The target is a bacterial thioredoxin-like fold domain-containing protein.

Target sequence: MKKIYIFGKPTCSVCKDAYNKIRYFKEKKDFNAEVIYFDMESVDGLTEGAYCEVFDIPTIIIFDEQKKELARWVKKPPISEEFLPYL

Starting nanobody, numbered sequentially along the chain: QVQLQESGGGLVQAGGSLRLSCTTSGFISGLNAMSWFRQAPGEEREFVGAIFLEDNEIYYADSVKGRFTISRDNAKNTFYLQMNSLKTEDTAVYYCAAFLFDDDSNRFHIYWGQGTQVTVSS

Here is the predicted structure of the unmutated complex.
Amino acid sequence: MKKIYIFGKPTCSVCKDAYNKIRYFKEKKDFNAEVIYFDMESVDGLTEGAYCEVFDIPTIIIFDEQKKELARWVKKPPISEEFLPYL
Amino acid sequence: QVQLQESGGGLVQAGGSLRLSCTTSGFISGLNAMSWFRQAPGEEREFVGAIFLEDNEIYYADSVKGRFTISRDNAKNTFYLQMNSLKTEDTAVYYCAAFLFDDDSNRFHIYWGQGTQVTVSS
């Protein structure tokens, strides 16, 4: 199963909007990927952000089934035409 | 620029103890968390533990819980990792990291030290 990581924080409305948009398309397109939101102010988000070298929010990353990075968007979340081809 | 300097690494026998120090360059505005990571040759960098400075909450990786302790000395701008009951699996370069958040740019700054070698012999 592919993974979509969204990195943000609680007060970042653009981050929340990106997460909600991607979850909406997951429901409608039924793509086989796990969508995970990482709060950079939590230990899990801090840790995963360090592993993925995330410095800016929002950052959205798509991984393949072997956790190899396929695509990354920084500050400006992707539109559906940009992220769907990886799924 | 934030500069971090680790010290206290070395060679120790299994079951032994070491105390690592991480000294920061003066006062750091916006410091969100300090953490320790480690990296063995040919492996990915691994989380060891962190302290969040707003509430002093401390978190540890499962592999070190009960053996390692994070503490700080604000007067010396120093963060510590006390490592007890060391195992050969703990052999790695240990890095401290400072996590800062800049609200104006929505940017996290991660500053890494240069690392200090810990070698645990059987």

All the structures and binding effects described here are computed predictions, and none has been measured.

What happens with the swap F52T in the binder's CDR2 loop? The original ring rests against the target's S42, V43 and L46, where a loop meets a helix.

Result: Computed binding goes down sharply, and the swap is dropped. The candidate cannot be placed reliably on the target. Threonine is probably too short and polar to cover this largely hydrophobic patch.

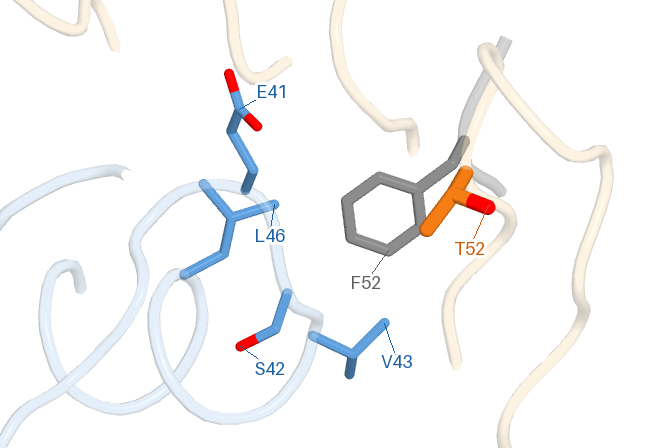
F52T beside target E41, S42, V43 and L46, with the old side chain in gray, the new one in orange and target residues in blue. Each close-up shows one of several predicted models, with close polar atoms joined by dashes; a bond that most other predictions lack is treated as absent in the text.

How does the binder's CDR3 respond to D103A with N106D? D103 forms a salt bridge with target K9, while N106 lies against target I57 and shares a backbone hydrogen bond with it.

Result: The pair is predicted to be tolerated, with no gain, so the starting design stays. A103 has no lasting contact, D106 only grazes target K9, D56 and I57, and binder F101 loses touch with I57. The salt bridge seems dispensable here.

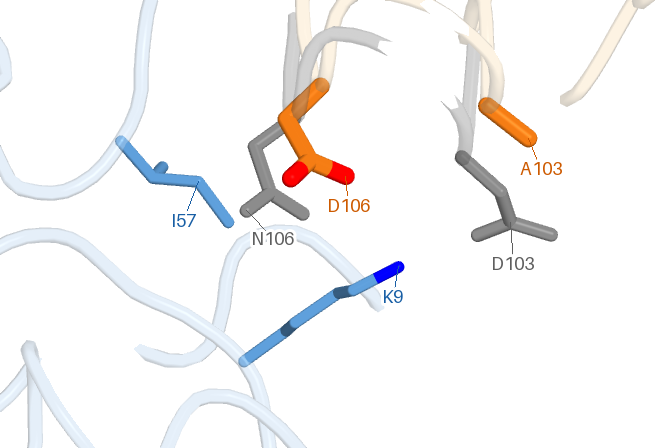
N106D and D103A with target K9 and I57.

What if the same positions take D103S and N106R? Again, the old residues hold the target's K9 and I57.

Result: This candidate is predicted to bind more weakly, and no dependable binding arrangement emerges. A positive arginine near target K9 may be unfavorable, though the two swaps cannot be separated.

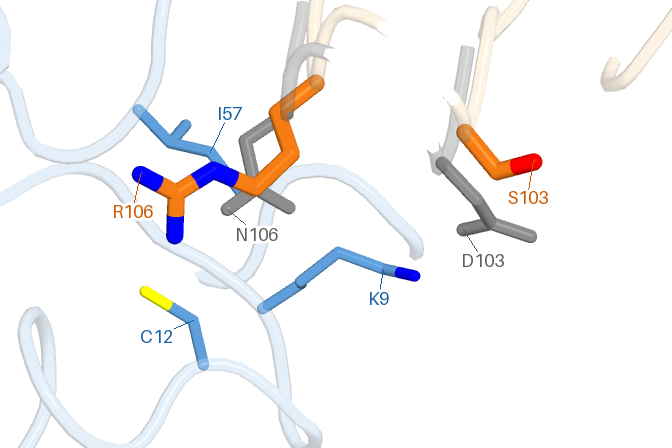
N106R and D103S with target K9, C12 and I57.

What comes of combining Y59A in CDR2 with R107V in CDR3? Y59 touches target V43, and R107 lies along target F55 and D56, forming a salt bridge with the latter.

Result: The modelled interaction gets much weaker, leaving the binder's placement uncertain. Both side chains shrink and a charge disappears, so the loss could come from either site or both.

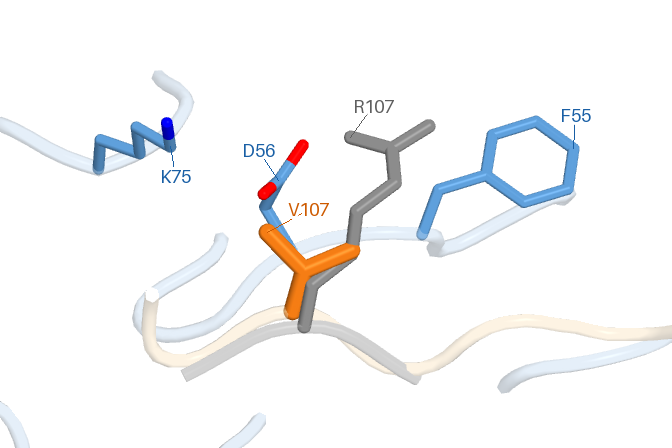
R107V with target F55, D56 and K75.

How do F99A and N106Y fare together in CDR3? F99 covers L46 and A50 on the target's helix, and N106 meets target I57.

Result: They are predicted to be severely damaging, and the complex has no trustworthy structure. Alanine may leave a hydrophobic gap, or tyrosine may crowd the target's loop.

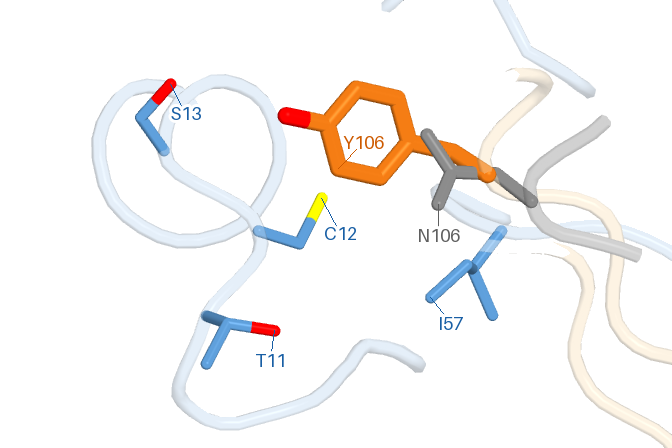
N106Y with target T11, C12, S13 and I57.

What about two tyrosines in CDR3, F108Y and H109Y? F108 sits against target M40 and I57 and makes a backbone hydrogen bond to target F55. H109 has no consistent partner on the target.

Result: The pair is expected to reduce affinity, so the starting design still leads. Y108 keeps those contacts, Y109 stays unengaged, and binder F52 picks up target E41. The contacts do not explain the decline, although a hydroxyl among nonpolar neighbors could be costly.

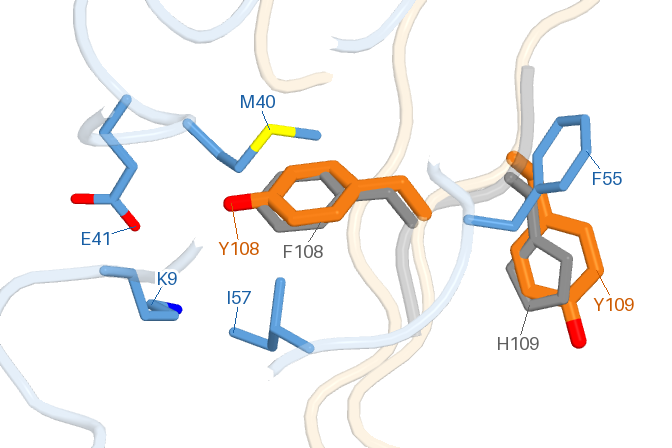
F108Y and H109Y with target K9, M40, E41, F55 and I57.

What does D103A do alongside I110V, also in CDR3? D103 pairs with target K9, and I110 leans on target A50 and F55.

Result: Computed binding goes down steeply, with no reliable placement. Since D103A is tolerated alongside N106D, the shorter side chain at 110 may be responsible in this setting, but neither swap is tested alone.

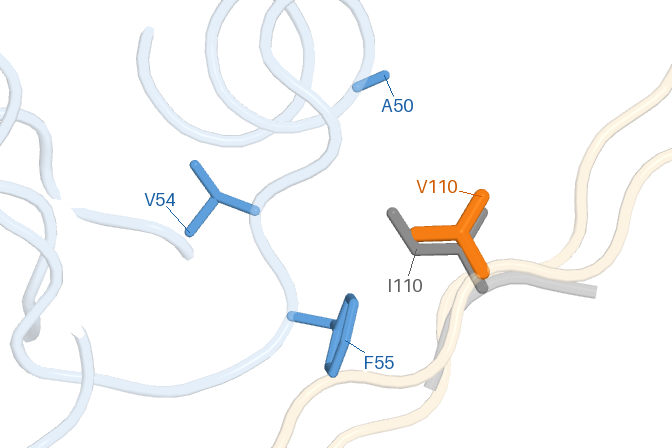
I110V with target A50, V54 and F55.

Where do F52M and H109Y take the design? F52 covers target S42, V43 and L46, while H109 makes no regular contact.

Result: The candidate is predicted to bind more tightly and becomes the best design so far. M52 covers the same patch, and Y109 remains unengaged. The binder gives up the F101 contact and N106 backbone bond with target I57, as well as the D103 bridge to target K9. Flexible methionine may fit the patch better, though an indirect contribution from Y109 is possible.

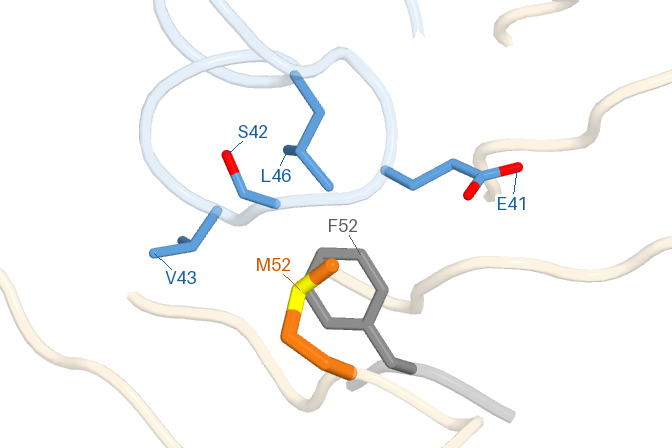
F52M with target E41, S42, V43 and L46.

With M52 and Y109 carried forward, what does F108V do? The ring now touches target M40, E41, F55 and I57.

Result: Computed binding holds about level, and the swap is not kept. V108 retains target M40 and F55, including the backbone bond. Binder F101 reaches M40, and binder D103 regains target K9 while approaching the like-charged target E41. These adjustments may offset the missing ring.

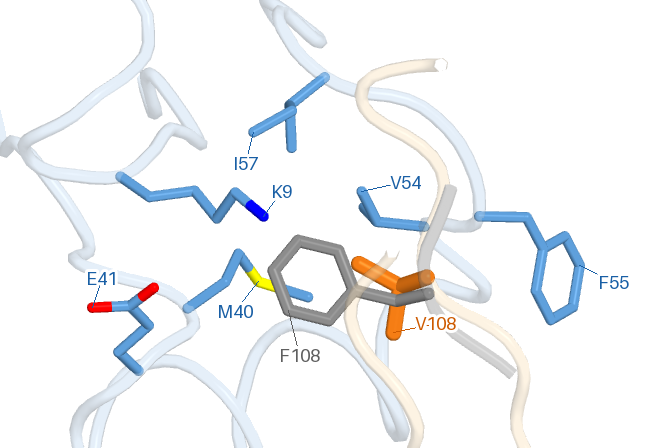
F108V with target K9, M40, E41, V54, F55 and I57.

How does I110W play out? It puts a large aromatic group where isoleucine meets target A50 and F55.

Result: The modelled interaction gets weaker, so I110 stays. W110 keeps those partners and adds target L46, but binder F99 trades target A50 for M40. The bulky ring may be nudging its neighbor out of a better position.

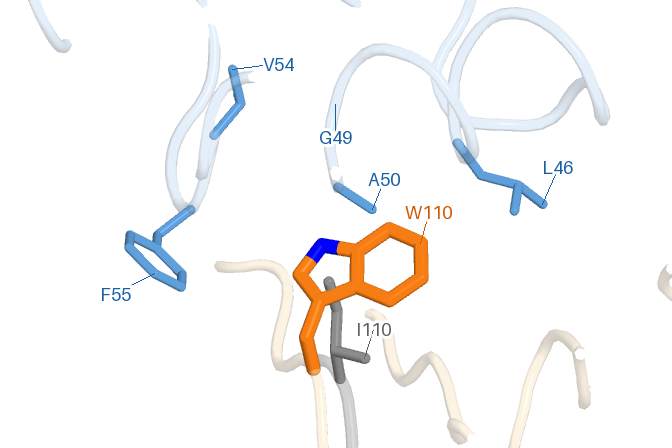
I110W with target L46, G49, A50, V54 and F55.

What follows from M52L with F108N? M52 spans target S42, V43 and L46, and F108 contacts target M40, E41, F55 and I57.

Result: The pair is predicted to be tolerated, without displacing the best design so far. L52 touches only V43, while N108 keeps M40, F55 and the backbone bond. Binder D103 recovers its bridge to target K9, close to target E41, and binder N106 recovers its bond to target I57. Position 108 apparently does not need a ring.

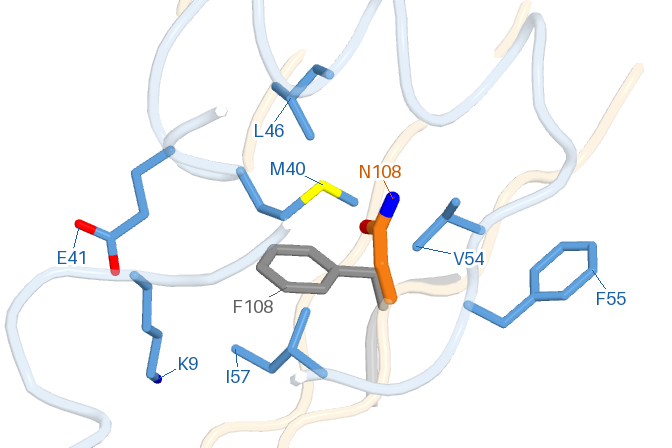
F108N with target K9, M40, E41, L46, V54, F55 and I57.

What is the effect of N32I in CDR1? The asparagine only brushes target M40 and E41.

Result: The swap is expected to enhance affinity and joins the best design so far. I32 makes just glancing contact with target E41 and L46, so the contacts offer little explanation. It may suit the nonpolar surroundings of L46 or help support the binder's own loops.

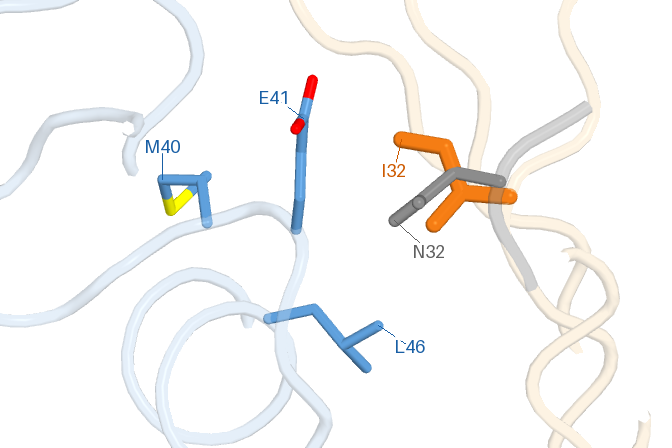
N32I with target M40, E41 and L46.

How does this updated design take F99M with F108Y? F99 rests on target L46 and A50, while F108 now reaches target K9, M40, E41, F55 and I57.

Result: It is predicted to bind far more weakly, and both swaps are discarded. M99 loses A50, and Y108 exchanges K9 and E41 for L46. Binder I32 and F37 gain contacts, but M52, F101 and I110 lose target S42, K9 and F55, respectively. Losing the ring at 99, enlarging the one at 108, or both may unsettle the wider fit.

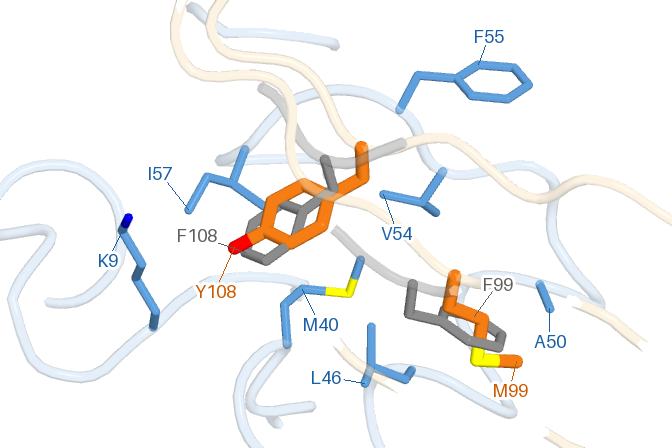
F108Y and F99M with target K9, M40, L46, A50, V54, F55 and I57.

What difference does I32V make? It trims one carbon from a side chain that skims target E41 and L46.

Result: Computed binding goes down, and I32 remains. Valine skims the same residues, so no lost contact accounts for the change. With isoleucine favored over both asparagine and valine, nonpolar bulk may matter here.

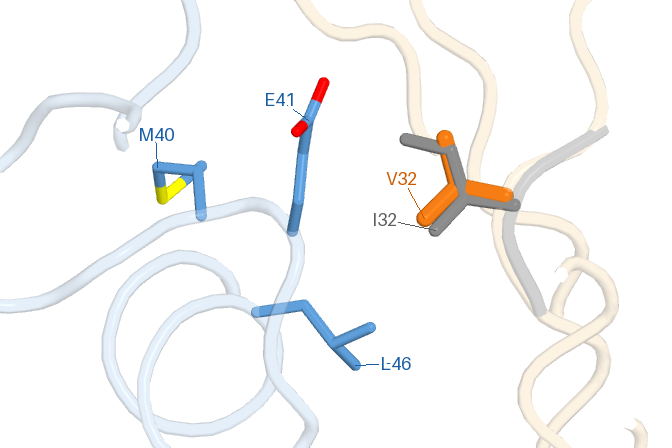
I32V with target M40, E41 and L46.

What happens with F108W alone? Phenylalanine is nestled among target K9, M40, E41, F55 and I57.

Result: The swap is predicted to be highly damaging and is left behind. W108 preserves the backbone bond but no longer presses against E41 or F55. Binder I110 also loses F55, while binder F37 gains target A50. As smaller residues are tolerated at 108, the likely problem is limited room.

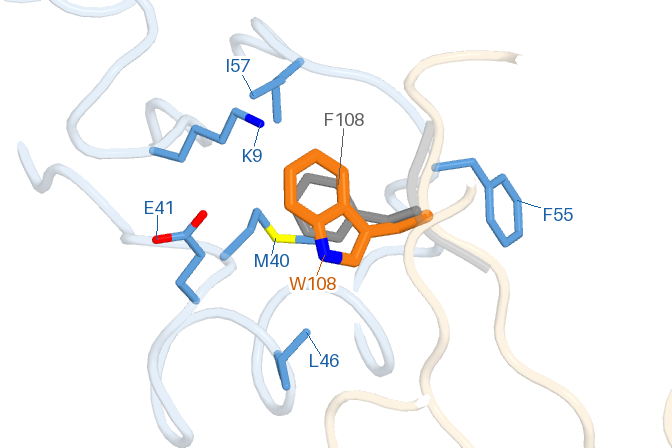
F108W with target K9, M40, E41, L46, F55 and I57.

How do the CDR3 swaps F101Y and D104E fare? F101 lies against target K9, and D104 has no persistent target contact.

Result: The modelled interaction is essentially unchanged, and neither swap is kept. Y101 stays against K9 and adds a hydrogen bond to it, while E104 finds no partner. The new bond may merely replace one with water.

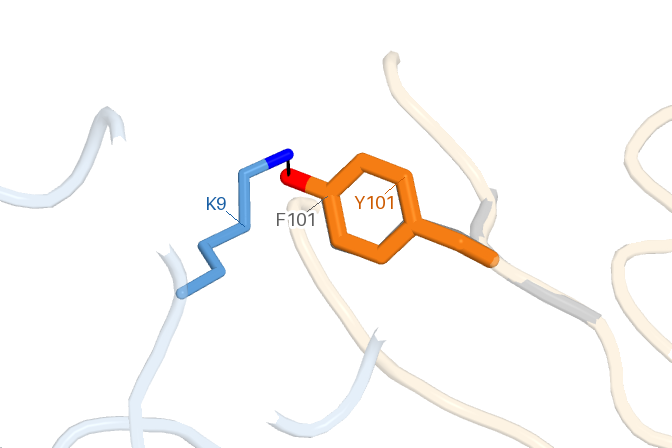
F101Y with target K9.

What about F101E together with I110V? F101 touches target K9, and I110 contacts target A50 and F55.

Result: The pair is predicted to be advantageous and is carried forward. E101 forms a salt bridge with K9, which also gains a bridge from binder D103 and a hydrogen bond from binder N106. These attractions plausibly outweigh having both acids near target E41, which E101 touches. V110 has no lasting contact, and binder F108 no longer rests against F55, though their backbone bond survives. I110V also appears in a steep predicted loss with D103A, so its effect may depend on context, and neither swap can take sole credit.

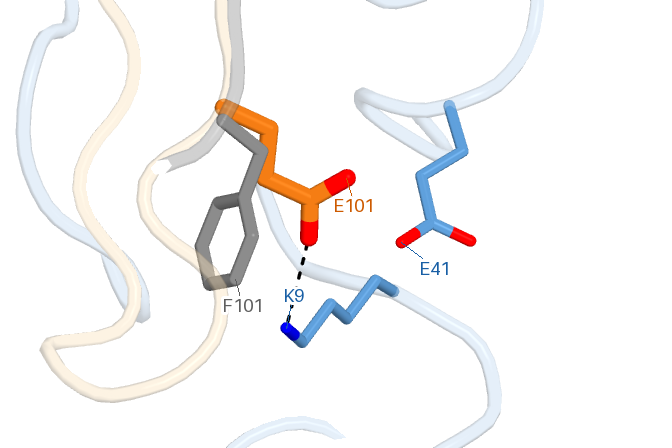
F101E with target K9 and E41.

The best design overall carries N32I, F52M, F101E, H109Y and I110V. It is predicted to bind far more tightly than the starting nanobody, and its interface is modelled with confidence.

Final sequence: QVQLQESGGGLVQAGGSLRLSCTTSGFISGLIAMSWFRQAPGEEREFVGAIMLEDNEIYYADSVKGRFTISRDNAKNTFYLQMNSLKTEDTAVYYCAAFLEDDDSNRFYVYWGQGTQVTVSS

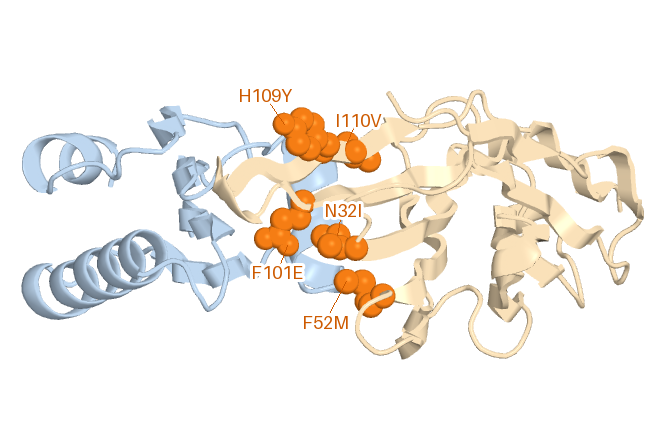
The whole final complex, with the target in pale blue, the binder in pale orange and side chains that differ from the start as orange spheres.

The predictions favor a binder that gives the target's helical surface hydrophobic cover. Framework residues F37 and F47 together meet target V43, T47 and Y51, binder Y59 adds to V43, and binder F99 covers target L46 and A50. A sizable nonpolar residue such as methionine suits binder position 52, and isoleucine is the preferred residue of those tried at 32.

Along the target's loops, the predictions favor complementary charges and backbone pairing. Binder E101, D103 and N106 gather around target K9, binder R107 pairs with target D56, and the backbones of binder residues 106 and 108 bond to target I57 and F55.

The clearest things to avoid are threonine at binder position 52 and tryptophan at 108 or 110. Paired swaps also argue, less directly, against tyrosine at 108, bulky residues at 106, and giving up Y59, F99 or R107.